Antibody design against a HicA family toxin

The target is a bacterial HicA family toxin from a type II toxin-antitoxin system. Its site spans two helical stretches and nearby loops, mixing charged and nonpolar side chains.

Target sequence: MPKNIRELITVLEKAGFSNRGGKDSHRNFLHPSEAKVTISGKPGSDALKYQEKEVQSKIEEVKK

Starting antibody Fv, the first lead: VH: QVQLKESGPGLVQPSQTLSLTCTVSGFSLADYEVNWVRQATGRGLEWMGGVAYFDVTLYNSALKSRLTITRDTSKSQVFLKMHSLQSEDTATYYCARVGKDSDGVHYGMDAWGQGTTVTVSS VL: DIQMTQSPASLSASLGETVTIECRASEDIRNKLAWYQQKPGKSPQLLIYNADNLETGVPSRFSGSGSGTQYSLKINSLQSEDVASYFCQHDGPTLTTFGGGTKLELK

This is the structural model for those sequences.
């Protein structure tokens, strides 16, 4: 079942990323370890698979 | 039908490690966060921590040094391990699912297990 | 960390009365507040989420209100099945905190 954009935003925050802002619907997340990920789209919309994979990969990166 | 059930030892000795299992059904752990909450007899609720999507874990800062929460999504199980038990850890331990709406807004714990009572005594 | 102060700690009321339970946060929690009911010997149950939304199956005599740092749970026309402990909870993205609880009894 696909996650929606809001769920990706929420899990990034739980993992320690902060939203640094961005233009339009883009959100630039930064972790204290300097890992970065950008998420776009309406919060209630379904996430695309590449967005889920990118968020998952960045979360795994900062768990180390 | 959403269900959660806690299992583990009822009696543990001081300084030992507590291991609890939460078995869930009616939903996927890949889609929902599960929290552990405890309650000493006649006392309030204390959030202990939880495990969310992609195995992201969060802990109550007061317990973080001795608490580990993990999960096995394929077995529909969430685990709690807590070291260095003391008498003040005597409580009923609950696991609970964090609810969400169709827009992905999280809204409190909408399903709870029945709880398991753990007594720490010598 | 955010502290949640719940009042009163205990409350006695008669059937049919309206009761109000208060919850104060140490800082603005932007309506990320839930209310739970715990009947004697039972697990907690979600009553209200996001300050004022009733969970499915909760009687309409329950209502939530508030904003910022001050929130309330109201029970109109108290029923005998409403004898319980009530807890507020700040449901933040990275931290969650319960209030101390309110034990409601019948006179």
């Amino acid at each position: 079942m696909p996650k929606n954009i809001r769920e990706l935003i929420t899990v990034l925050e739980k993992a320690g990323f902060s939203n640094r802002g961005g233009k339009d619907s883009h959100r630039n997340f930064l972790h204290p370890s300097e890992a970065k990920v950008t998420i776009s789209g309406k919060p209630g919309s379904d996430a695309l698979k590449y967005q889920e994979k990118e968020v998952q990969s960045k979360i795994e990166e900062v768990k180390k | 039908q959403v269900q959660l059930k806690e299992s583990g030892p009822g009696l543990v000795q001081p300084s030992q490690t507590l291991s609890l299992t939460c078995t869930v059904s009616g939903f996927s752990l890949a889609d929902y966060e599960v929290n552990w909450v405890r309650q000493a007899t006649g006392r309030g609720l204390e959030w202990m921590g939880g495990v969310a999507y992609f195995d992201v874990t969060l802990y109550n800062s007061a317990l973080k040094s001795r608490l580990t929460i993990t999960r096995d999504t394929s077995k529909s199980q969430v685990f709690l391990k807590m070291h260095s038990l003391q008498s003040e850890d005597t409580a009923t331990y609950y696991c609970a699912r964090v609810g969400k709406d169709s827009d992905g807004v999280h809204y409190g714990m909408d399903a709870w297990g029945q709880g398991t009572t753990v007594t720490v005594s010598s | 960390d955010i502290q949640m102060t719940q009042s009163p700690a205990s409350l006695s009321a008669s059937l049919g009365e309206t009761v109000t339970i208060e919850c104060r946060a140490s800082e603005d929690i932007r309506n990320k507040l839930a209310w739970y009911q715990q009947k004697p010997g039972k697990s907690p149950q979600l009553l209200i989420y996001n300050a004022d939304n009733l969970e499915t199956g909760v009687p309409s005599r329950f209502s939530g209100s508030g904003s910022g740092t001050q929130y309330s749970l109201k029970i109109n026309s108290l029923q005998s099945e409403d004898v319980a402990s009530y807890f507020c909870q700040h449901d933040g993205p990275t931290l969650t905190t319960f209030g101390g609880g309110t034990k409601l009894e019948l006179k």

Numbering is sequential along each chain. Antibody residues are labelled VH or VL, and all others belong to the target. Every structure and binding outcome here is predicted, and none is measured.

1. Problem: What happens on changing VH aspartate 55 to tryptophan and VL glycine 92 to tyrosine? Solution: Computed binding goes down. In the current lead, the VH Asp55 backbone hydrogen-bonds to Lys63 and VL Gly92 grazes Lys14. Two large rings may crowd these spots, but the model cannot place this design reliably.

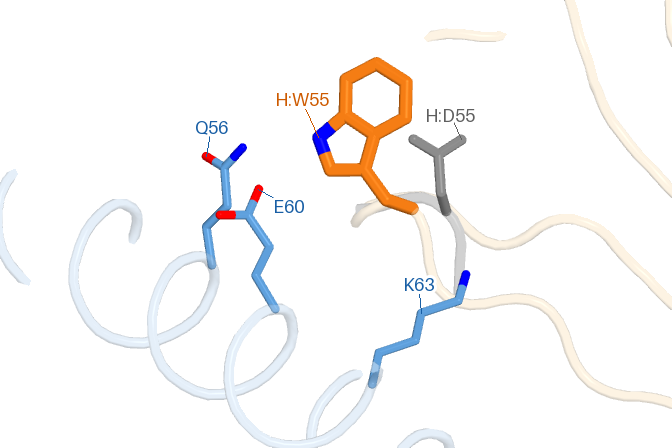
VH aspartate 55 to tryptophan, near Gln56, Glu60 and Lys63, with the old side chain gray, the new one orange and target residues blue. Each close-up shows one of several predicted models, with close polar atoms joined by dashes; a bond that most other predictions lack is treated as absent in the text.

2. Problem: What about VH glutamate 33 to aspartate, serine 102 to threonine and aspartate 103 to glycine, with VL proline 93 to lysine? Solution: Predicted affinity is much lower, and no dependable pose emerges. Shortening VH Glu33 may break its salt bridge to Lys14, which VL Lys93 could also repel. VH Gly103 may loosen a backbone that hydrogen-bonded to Asn4 and Arg6.

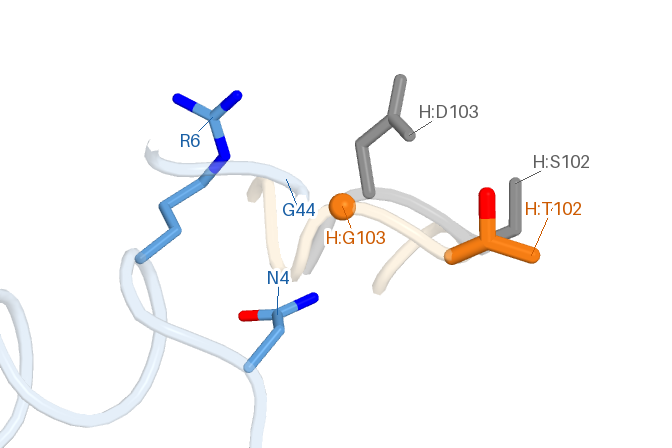
VH aspartate 103 to glycine and serine 102 to threonine, overlaid on the earlier pose beside Asn4, Arg6 and Gly44.

3. Problem: How does a design fare with VH phenylalanine 54 to leucine, valine 56 to serine, leucine 58 to threonine and aspartate 103 to glutamate? Solution: Computed binding drops sharply, leaving the pose uncertain. In the current lead, VH Phe54 rests on Leu8, Val11, Val55 and Gln56, VH Val56 on Val11, Lys14, Ala15 and Ile59, and VH Leu58 on Lys14. Smaller or more polar residues probably cover this largely hydrophobic patch poorly.

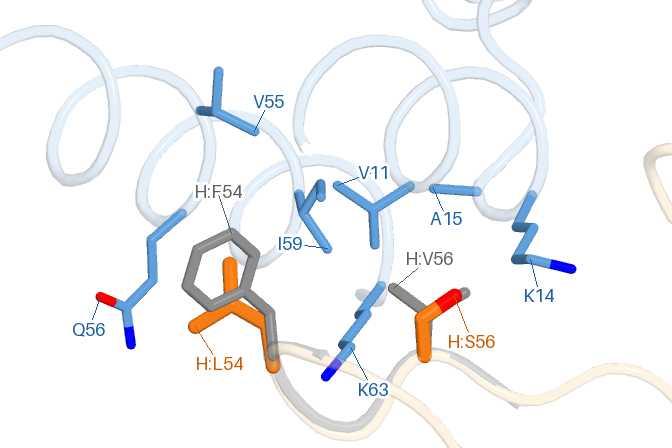
VH phenylalanine 54 to leucine and valine 56 to serine, overlaid on the earlier pose near Val11, Ala15, Val55 and Ile59.

4. Problem: What does VH valine 105 to aspartate do alone? Solution: Predicted affinity is about the same, and the current lead stays. Both side chains lie against Arg6. Although the charges are now complementary, no salt bridge forms.

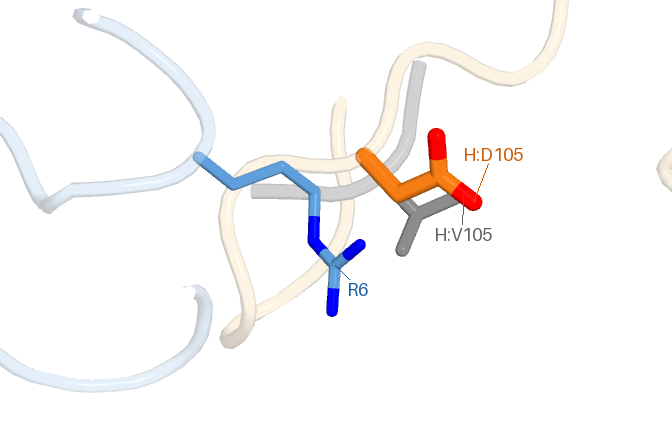
VH valine 105 to aspartate, beside Arg6.

5. Problem: What follows from VH tyrosine 53 to proline, phenylalanine 54 to isoleucine, valine 56 to leucine and glycine 104 to lysine? Solution: Computed binding goes far down, with no trustworthy pose. Three residues that met Val11 change together, and proline may distort their loop. VH Lys104 also brings positive charge to a position near Arg6. No single cause can be separated.

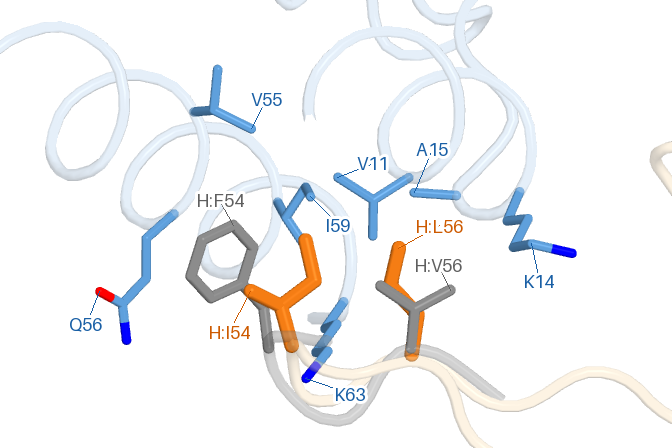
VH phenylalanine 54 to isoleucine and valine 56 to leucine, overlaid on the earlier pose near Val11, Val55 and Ile59.

6. Problem: What is the effect of VL proline 93 to isoleucine and leucine 95 to threonine? Solution: Predicted affinity is higher, and this design becomes the current lead. VL Ile93 keeps the backbone hydrogen bond to Lys14 and adds packing against Glu13 and Lys14, whose carbon stems can suit a nonpolar neighbor. VL position 95 has no lasting contact before or after, though it may contribute indirectly.

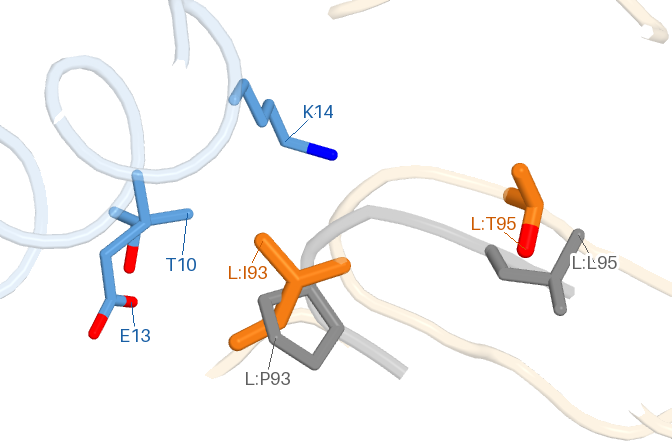
VL proline 93 to isoleucine and leucine 95 to threonine, with Thr10, Glu13 and Lys14.

7. Problem: How does VH tyrosine 53 to isoleucine compare? Solution: Computed binding goes up greatly, and the replacement is carried forward. In the preceding lead, the tyrosine touches Met1, Pro2, Glu7 and Val11 and hydrogen-bonds to Glu7. Isoleucine meets only Lys3 and Val11. A compact, branched side chain apparently fits well enough to outweigh the lost bond.

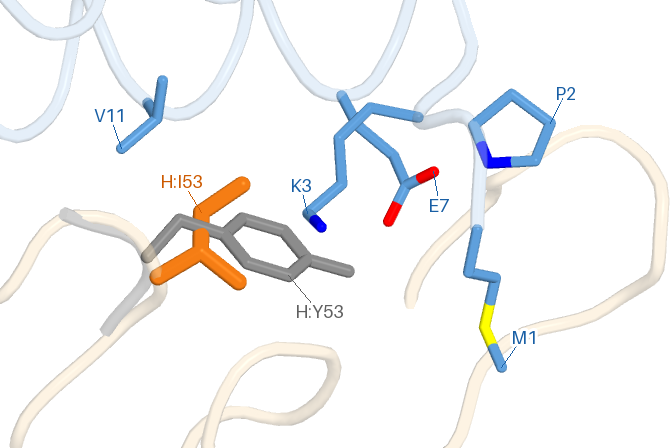
VH tyrosine 53 to isoleucine, among Met1, Pro2, Lys3, Glu7 and Val11.

8. Problem: What comes of VH aspartate 31 to phenylalanine, isoleucine 53 to tyrosine and phenylalanine 54 to glutamate, with VL isoleucine 93 to tryptophan? Solution: Predicted affinity is far lower, and the placement is unreliable. The design gives up the salt bridge from VH Asp31 to Lys3 and undoes the gain at VH position 53. It also offers a charge to the nonpolar patch that held VH Phe54, which is probably costly.

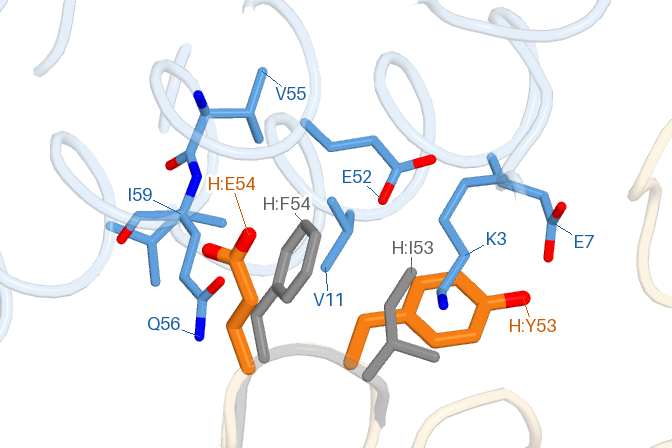
VH phenylalanine 54 to glutamate and isoleucine 53 to tyrosine, overlaid on the earlier pose near Lys3, Val11, Val55 and Ile59.

9. Problem: What about VH isoleucine 53 to leucine with VL isoleucine 93 to proline? Solution: Down goes computed binding. VH Leu53 still meets Lys3 and Val11 and adds Glu7. VL Pro93 retains the backbone bond to Lys14 but loses the packing on Glu13 and Lys14. That loss could explain the decline, so leucine's own effect is unresolved.

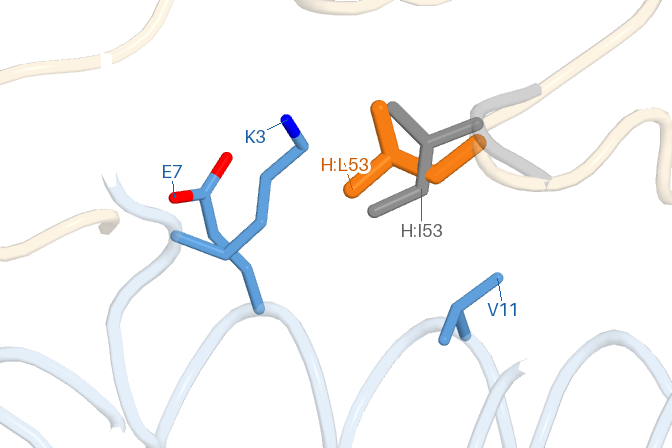
VH isoleucine 53 to leucine, with Lys3, Glu7 and Val11.

10. Problem: What happens with VH glutamate 33 to tyrosine and VL threonine 94 to serine? Solution: The pair gives lower predicted affinity. VH Tyr33 lies against Lys14 but, being neutral, cannot keep the salt bridge. VL Ser94 loses the threonine's faint contact with Glu13 and Lys14. The missing charge pair seems the likelier cause.

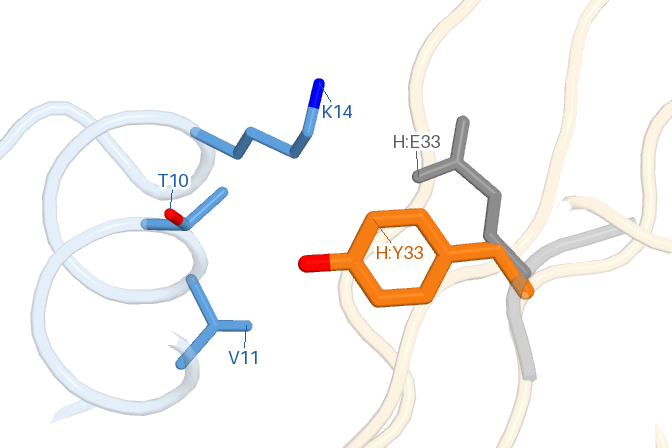
VH glutamate 33 to tyrosine, near Thr10, Val11 and Lys14.

11. Problem: What does VH lysine 100 to tyrosine do? Solution: Computed binding goes down. Both residues press against Glu7, but only lysine forms a salt bridge. As nothing else is replaced, this suggests that the positive charge matters.

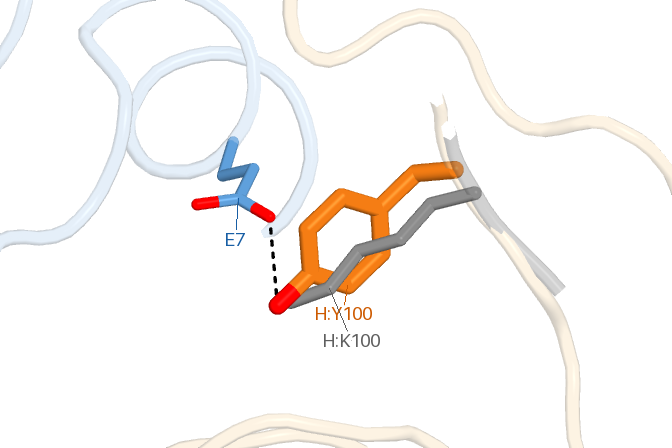
VH lysine 100 to tyrosine, beside Glu7.

12. Problem: How do VH valine 105 to aspartate and histidine 106 to glutamate fare alongside VL asparagine 53 to threonine and aspartate 91 to leucine? Solution: Predicted affinity is higher, and all four enter the current lead. VH Asp105 now forms a salt bridge with Arg6, and VH Glu106 forms one with Lys14, where histidine had no stable contact. Neither VL position holds a contact, and VL Ile93 loses its backbone bond to Lys14. The new charge pairs plausibly help, but VH Asp105 alone made little difference in design 4, so credit goes to the combination.

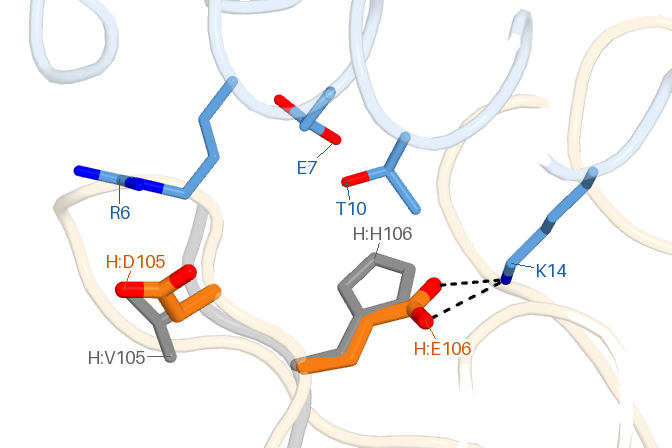
VH valine 105 to aspartate and histidine 106 to glutamate, with Arg6, Glu7, Thr10 and Lys14.

13. Problem: What follows from VH glycine 104 to asparagine? Solution: Computed binding falls. Glycine only skims Asn4, Arg6 and Glu7, whereas asparagine settles against Asn4 and Glu7. However, VH Lys100 loses its packing on Glu7, VH Asp103 its backbone bond to Asn4, and VH Asp105 its packing on Arg6. The added side chain seems to displace the loop.

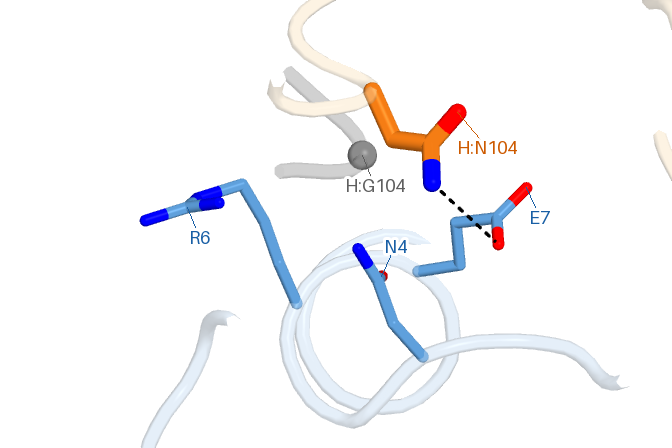
VH glycine 104 to asparagine, near Asn4, Arg6 and Glu7.

14. Problem: What about VH phenylalanine 54 to glutamine, valine 56 to isoleucine, leucine 58 to glycine and glycine 104 to isoleucine? Solution: Predicted affinity is much lower, and the model finds no convincing pose. The ring that covered the hydrophobic patch is gone, as is the leucine against Lys14. Bulk at VH position 104 may again disturb its loop.

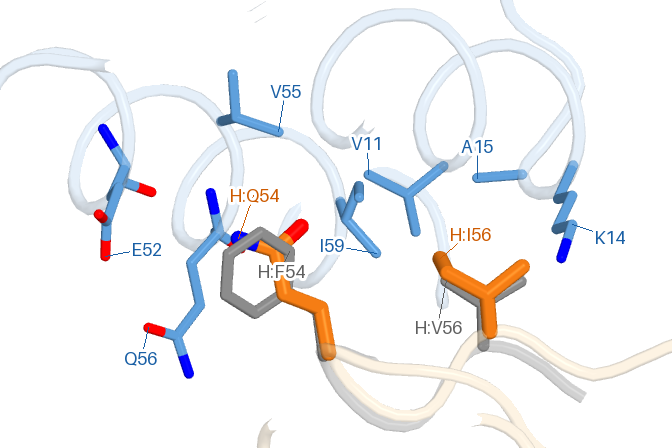
VH phenylalanine 54 to glutamine and valine 56 to isoleucine, overlaid on the earlier pose near Val11, Ala15, Val55 and Ile59.

15. Problem: What results from VH aspartate 31 to glutamate, phenylalanine 54 to glutamate, aspartate 55 to serine and valine 56 to isoleucine? Solution: Computed binding goes down steeply, with the pose in doubt. VH Ser55 removes a negative charge close to Glu60, but any relief is outweighed. Likely costs include replacing the VH Phe54 ring with an acid and altering VH Asp31, which met Met1 and Lys3.

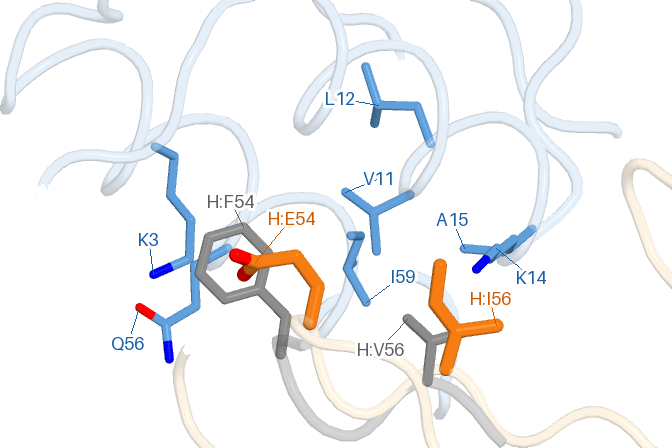
VH valine 56 to isoleucine and phenylalanine 54 to glutamate, overlaid on the earlier pose near Val11, Ala15, Gln56 and Ile59.

Design 12 is the best overall, with a confidently modelled interface and far higher predicted affinity than the start. It carries VH Ile53, Asp105 and Glu106, and VL Thr53, Leu91, Ile93 and Thr95.

Final sequence: VH: QVQLKESGPGLVQPSQTLSLTCTVSGFSLADYEVNWVRQATGRGLEWMGGVAIFDVTLYNSALKSRLTITRDTSKSQVFLKMHSLQSEDTATYYCARVGKDSDGDEYGMDAWGQGTTVTVSS VL: DIQMTQSPASLSASLGETVTIECRASEDIRNKLAWYQQKPGKSPQLLIYNADTLETGVPSRFSGSGSGTQYSLKINSLQSEDVASYFCQHLGITTTTFGGGTKLELK

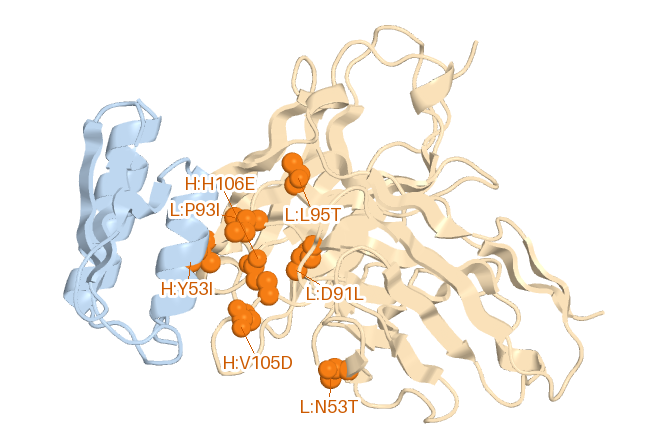
The final complex, with the target pale blue, the antibody pale orange and side chains differing from the start as orange spheres.

Against this target, the predictions favor nonpolar side chains on the patch around Val11 and Ile59: a compact isoleucine at VH 53, with VH Phe54 and Val56 retained. Every design replacing VH Phe54 has far lower computed binding, though always with other replacements present. VH Leu58 and VL Ile93 supply packing against Lys14.

Around that patch, they favor complementary charges: VH Asp31 for Lys3, VH Glu33 and Glu106 for Lys14, VH Asp105 for Arg6, and VH Lys100 for Glu7. They argue against trading salt bridges for aromatic packing, offering polar groups to the hydrophobic patch, or adding a side chain at VH Gly104.